The target is an XRE family transcriptional regulator from Eubacteriales.

Target sequence: MALQKNLADSMAAIRTERKKSLSEFAEELSISRSSLQDILKGKSNPTLSTVELIAKQLEVDPLMLLSCSKSEMHATVYLAHLLDWFQQLSIEQQQEFAAAVDTLFAILIGHKKEGKL

Starting minibinder: NSLIEELSSAEGRRQLRIFRFQLRYYFPRYIERISSPEQKKSYRRLQSSLMRFVDALIELVEENQ

The two are predicted to dock like this:
């Protein structure tokens, strides 16, 4: 039952984040609305082939759909959006972004060394 | 101080560990799908930078309990 619950939670998180109605989401996944409802209620035991098709249409890893907690899947969807946005930056801007993260790290380490902790 | 206090809470620590999980296990799978070698380098640089920052932050908040 844990895999059915994880699948339901993962798909619900993705639908909410993408702001899709139940009907729109079902159409995107090429499954019936009633099949989607059964999956989202955690009452469906779809085949592995069906899970792989769903994952392909959602452009996510099928193992992530089955193994993530609800919180992990929400966070993964937000990270994926950040990474898609990052791809739209020039190489130079991407380097600047990574350098900014390095600066945050240096600030954190410097604070720690000054005896704050 | 209020940020460290929030991250030191049970929920804050849980969110940090989730983010570390994503950086270790999801991020490489994302990079694998990128076709441009130049883009892959940029993403690997970002992953390295984020991992160092998050690991240091988790260490800080776990030492403070």

All structures and effects described here were computed, and none was measured by experiment.

The first step, Tyr30Phe + Leu50Val + Glu63Pro, reduced predicted binding. The binder's Tyr30 had hydrogen-bonded to the target's Leu83 backbone and Asp84, Leu50 had rested on target Val101, and Glu63 had formed a salt bridge with target Lys112. The mutations removed a hydroxyl, shortened a hydrophobic side chain and replaced a charge with helix-disrupting proline. The variant could not be placed reliably on the target, so the cause remained open, and the starting sequence stayed the working design.

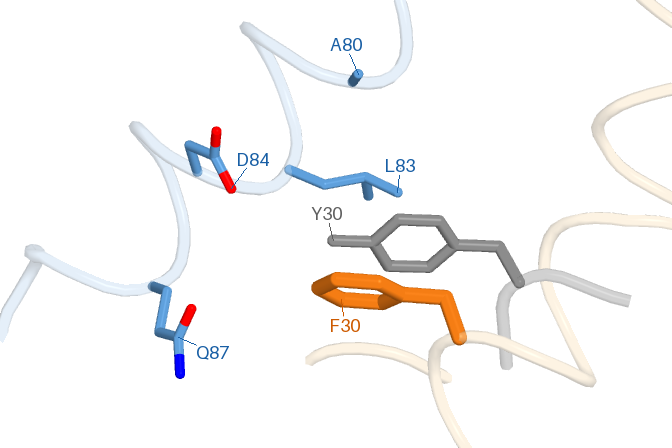
Tyr30Phe beside target Ala80, Leu83, Asp84 and Gln87, with the old side chain gray, the new one orange and target residues blue. The close-ups each come from a single predicted structure, whose polar contacts are dashed; the text goes by what most predictions agree on, which may be fewer bonds.

Ser42Gly + Glu59Asp + Glu63Asp ranked worse and was dropped. On the binder's third helix, Ser42 had hydrogen-bonded to target Gln94, while both glutamates had paired with target Lys112. No dependable model of the complex emerged, but glycine has no side chain to bond with, aspartate has less reach than glutamate, and both tend to destabilize helices.

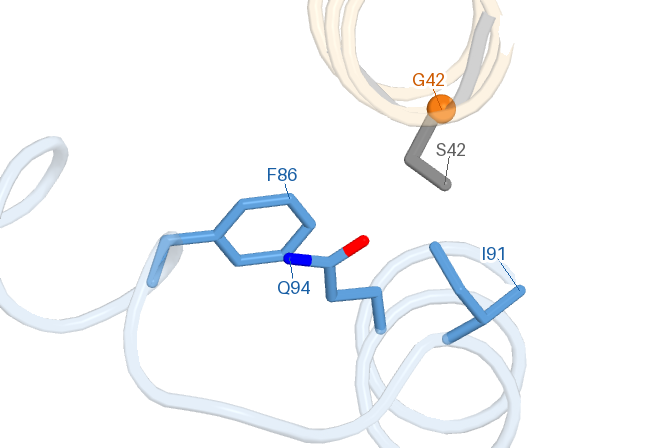
Ser42Gly, laid onto the earlier pose, near target Phe86, Ile91 and Gln94.

Predicted binding also fell with Arg14Ser + Arg52Val, which was set aside. The binder's Arg14 had hydrogen-bonded to target Ser71. Its Arg52 had used both parts of its side chain, pairing its charge with target Asp102 and lying against target Phe105. The short replacements probably could not do this work, although their placement was too uncertain to tell.

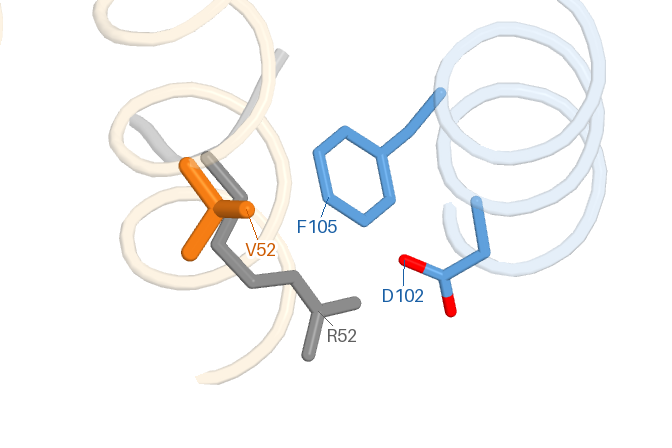
Arg52Val, laid onto the earlier pose, with target Asp102 and Phe105.

The next step, Arg29Tyr + Gln39Leu + Ser49Val + Leu57Met, ranked worse and was discarded. The binder's Arg29 had formed a salt bridge with target Asp61, Gln39 and Ser49 had hydrogen-bonded to target Gln94 and Asp102, and Leu57 had touched target Leu108. Trading polar partners for more hydrophobic ones may have been costly, but the variant gave no trustworthy binding geometry to inspect.

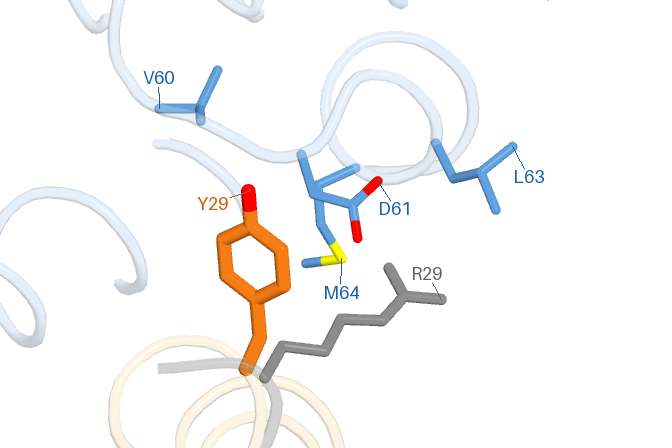
Arg29Tyr, laid onto the earlier pose, near target Val60, Asp61, Leu63 and Met64.

Phe21Arg improved predicted binding and became the working design. The phenylalanine, on the binder's second helix, had only grazed target Met64, whereas arginine formed a salt bridge with target Glu72. Binder Leu23 and Phe27 also settled against target Leu79, while binder Gln22 lost that contact and its bond to the target's Ala75 backbone. An underused hydrophobic residue near an acidic one seemed a good place for a positive charge.

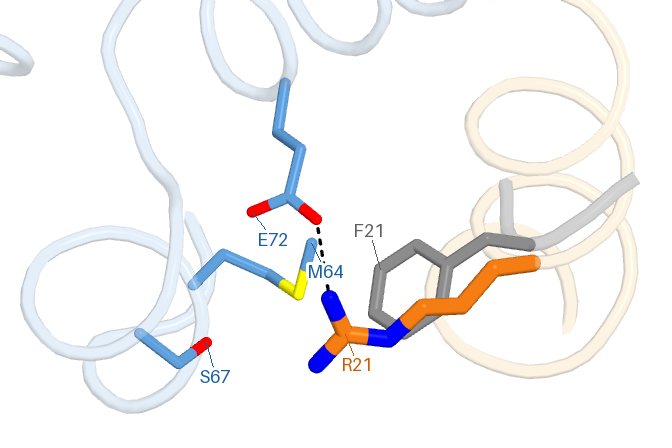
Phe21Arg with target Met64, Ser67 and Glu72.

With Tyr26Ser + Leu57Ile, predicted binding was greatly reduced, and the pair was dropped. The binder's Tyr26 had covered target Met64, Thr76 and Leu79, a surface that serine is too small to span. Isoleucine, branching close to the backbone, may also have fitted target Leu108 less well than leucine had. The pose was unreliable, so neither explanation could be checked.

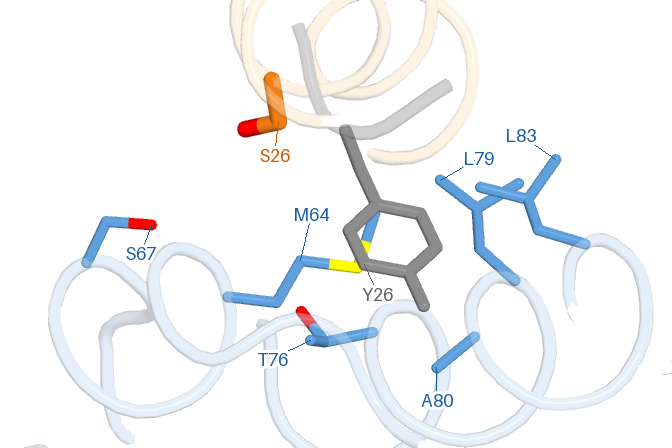
Tyr26Ser among target Met64, Ser67, Thr76, Leu79, Ala80 and Leu83.

Gln15Phe + Tyr43Phe ranked better and was carried forward. The binder's Phe43 kept the ring's packing against target Leu83, Phe86 and Gln87 but gave up the hydroxyl's bonds to the target backbone. Binder Tyr30 gained a hydrogen bond to target Gln87, and binder Gln39 met target Ile91. Position 15 went from brushing target Ser71 to having no lasting contact. The ring at 43 evidently could serve without its hydroxyl, though neither mutation was tested alone.

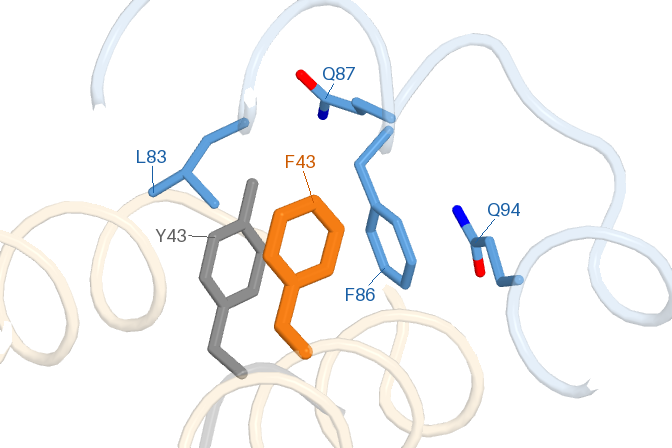
Tyr43Phe with target Leu83, Phe86, Gln87 and Gln94.

Glu11Asp + Phe27Met + Phe53Leu + Ala56Leu improved predicted binding, and all four entered the working design. The binder's Ala56 had touched only target Phe105, while leucine extended to Leu108 and Ile109 as well. One helical turn away, binder Leu53 still met target Leu104 and Phe105 but exchanged Leu108 for Val101. Binder Met27 retained the contact with target Leu83, and position 11 stayed clear of the target. The paired leucines plausibly covered this hydrophobic stretch more evenly than a large ring and a methyl group had.

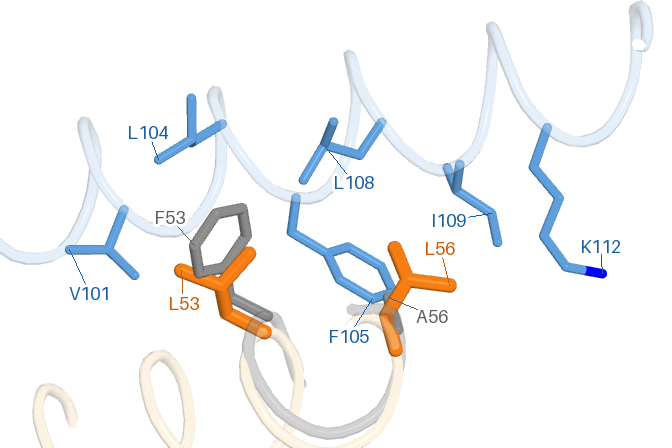
Phe53Leu and Ala56Leu along target Val101, Leu104, Phe105, Leu108, Ile109 and Lys112.

Tyr26Phe + Tyr30Phe left predicted binding essentially unchanged and was not adopted. Binder position 26 lost its hold on target Leu79 and Ala80. Position 30 lost its hydrogen bonds but remained against target Leu83. Those hydroxyls therefore appeared dispensable here, or were offset by new contacts such as binder Ile18 on target Ala75. This also cautioned against blaming Tyr30Phe alone for the first step's result.

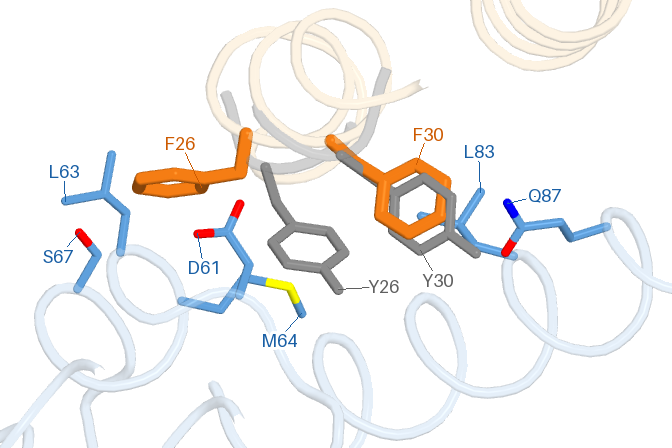
Tyr26Phe and Tyr30Phe, with the old binder laid onto the new pose, near target Asp61, Met64, Leu83 and Gln87.

Leu23Thr + Gln39Tyr + Leu56Trp + Leu60Asp ranked far worse and was rejected. Several new contacts looked attractive: binder Trp56 spread to target Lys112 and Leu117, Asp60 turned a packing contact with target Lys112 into a salt bridge, and Tyr39 exchanged a bond to the target's Gln87 backbone for packing on Ile91 and Gln94. However, binder Thr23 scarcely reached target Leu79, and binder Tyr26 left Leu79 and Ala80. Lost cover of Leu79 may have mattered, but the contacts did not clearly explain so large a drop.

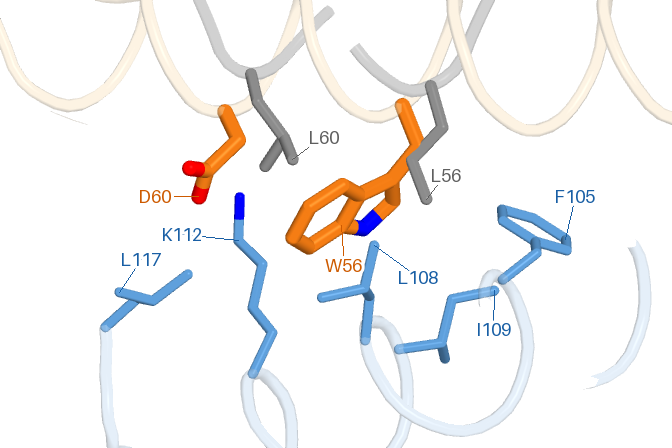
Leu56Trp and Leu60Asp with target Phe105, Leu108, Ile109, Lys112 and Leu117.

A large fall in predicted binding followed Arg29Lys + Phe43Tyr + Arg45Lys + Leu46Tyr, so the working design stood. Binder Lys29 gained a salt bridge to target Asp61, and Tyr43 recovered its bonds to the target backbone. Against that, binder Lys45 lost arginine's salt bridge to target Asp102, and Tyr46 kept target Phe86 but shifted from Phe97 to Ala98. Binder Phe19 and Leu23 came off target Leu79, and binder Tyr30 lost its bond to target Gln87. The shorter lysine at 45 and bulkier ring at 46 may have unsettled the middle of the interface.

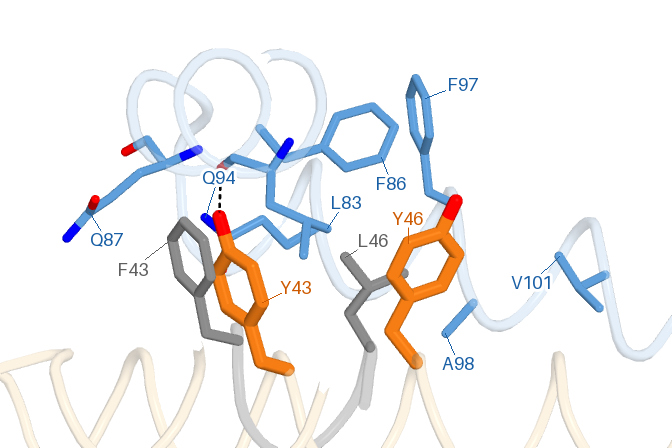
Phe43Tyr and Leu46Tyr near target Leu83, Phe86, Gln87, Phe97 and Ala98.

Arg33His + Glu38Asp + Phe43Tyr + Arg52Trp ranked worse and was not kept. Binder position 33 gave up only a faint contact with target Glu59, and Asp38 still touched target Ile91. Binder Trp52 lay on target Phe105 but could not replace arginine's salt bridge to Asp102, a plausible cost. Restoring Tyr43 again coincided with loss of the bond from binder Tyr30 to target Gln87, suggesting that the tyrosines competed in this region.

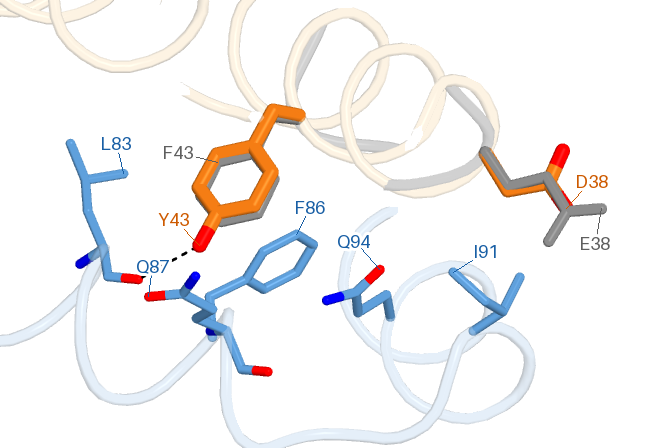
Phe43Tyr and Glu38Asp with target Leu83, Phe86, Gln87, Ile91 and Gln94.

Arg17Tyr made no appreciable difference to predicted binding and was left out. Neither side chain at this second-helix position held a contact with the target, and a new hydrogen bond from binder Arg14 to target Ser69 brought no evident benefit.

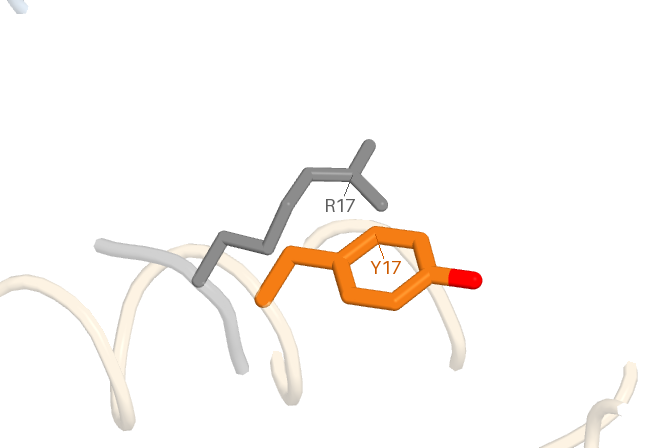
Arg17Tyr, with no target residue close enough to be drawn.

Gln22Asn + Ser42Asn + Asn64Arg ranked better and became the working design. The binder's Asn22 hydrogen-bonded to target Thr76, which glutamine had merely touched. Binder Asn42 preserved serine's bond to target Gln94, added one to the Ile91 backbone and packed against Phe86, while binder Arg64 only skimmed target Leu117. Along the second helix, Phe15 met target Tyr78 and Ile18 and Phe19 met target Ala75, although Tyr26 left target Leu79 and Ala80. The short amides seemed well matched to their polar partners, but the gain belonged to the set as a whole.

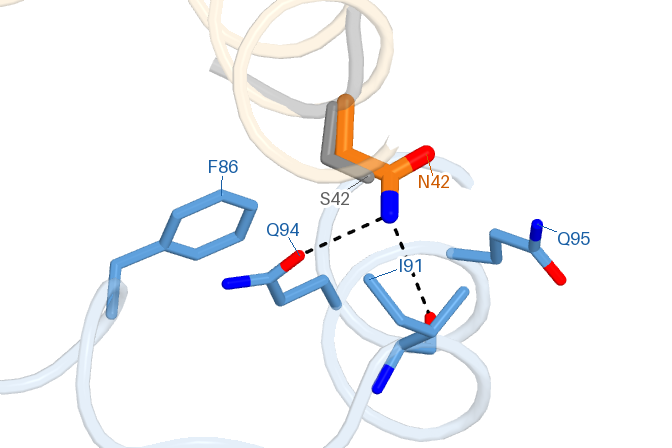
Ser42Asn with target Phe86, Ile91, Gln94 and Gln95.

Predicted binding was about the same with Leu23Val, and leucine was retained. Valine still packed against target Leu79, with small contact changes elsewhere. Unlike the similarly sized threonine tried earlier, it is entirely nonpolar, which hinted that hydrophobicity mattered more than length at binder position 23.

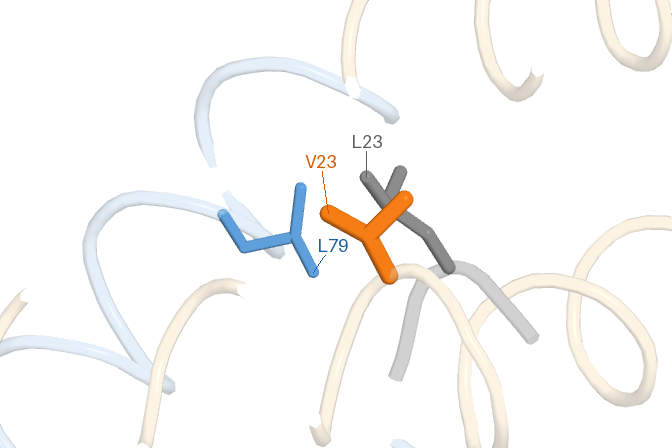
Leu23Val beside target Leu79.

Ile18Lys + Val61Ala improved predicted binding and was carried forward. The binder's Lys18 lay against target Glu72 and Ala75, as isoleucine had, and position 61 remained out of contact. Binder Phe15 and the Asp11 backbone now engaged target Ser71, and binder Leu56 reached target Lys112. A positive charge near Glu72 may have helped, though no salt bridge was seen from Lys18. Both new residues also favor helices more than the branched ones they replaced.

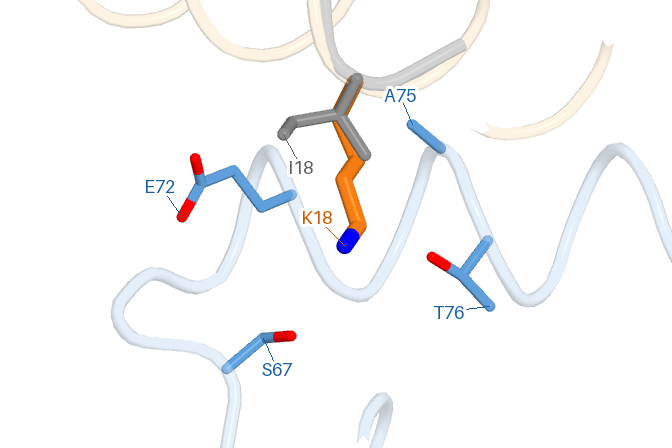
Ile18Lys with target Ser67, Glu72, Ala75 and Thr76.

Phe19Arg + Leu23Gln + Arg45Gln ranked far worse and was discarded. The binder's Phe19 and Leu23 had covered the target's Ala75 and Leu79 patch, which their polar replacements hardly reached. Binder Gln45 lost arginine's salt bridge to target Asp102 and most of its packing on Ala98 and Ala99, and binder Phe15 slipped off target Ser71 and His74. Both helices thus loosened their modelled grip, despite a few new contacts nearby.

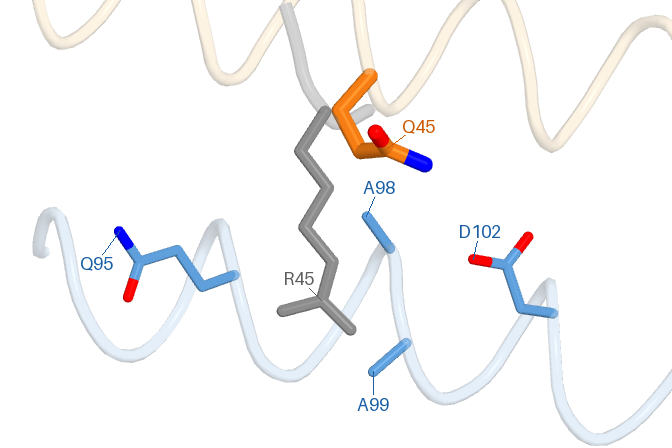
Arg45Gln near target Gln95, Ala98, Ala99 and Asp102.

The best design overall was the one reached with Ile18Lys + Val61Ala. It ranked far better than the start and had a confidently predicted interface.

Final sequence: NSLIEELSSADGRRFLRKFRRNLRYYMPRYIERISSPEQKKNFRRLQSSLMRLVDLLIELAEERQ

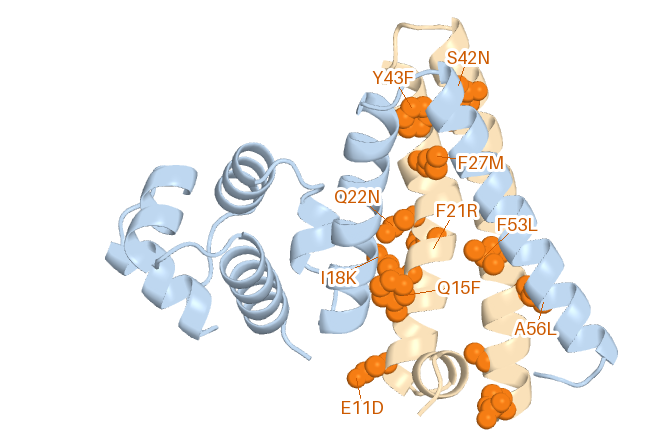
The final complex, with the target pale blue, the binder pale orange and side chains that differ from the start as orange spheres.

Against this target, the predictions favored hydrophobic cover from two binder helices. On the second helix, that meant Phe15 near target His74 and Tyr78, nonpolar residues at 19 and 23 over target Leu79, and Met27 and an aromatic ring at 30 on target Leu83. On the third, it meant Phe43 and leucines at 46, 50, 53 and 56 along the target surface from Phe86 to Ile109.

Around this core, the favored binder had positive charge near target Glu72, short amides at 22 and 42 for target Thr76 and Gln94, arginines at 45 and 52 flanking target Asp102, and glutamates at 59 and 63 for target Lys112. The predictions argued against polar residues facing Leu79, giving up the salt bridges to Asp102, tyrosine at 43, bulky rings at 46 and 56, and glycine or proline within the third helix. Most of these lessons came from combined mutations, so they are tendencies, and extra contacts alone did not ensure better predicted binding.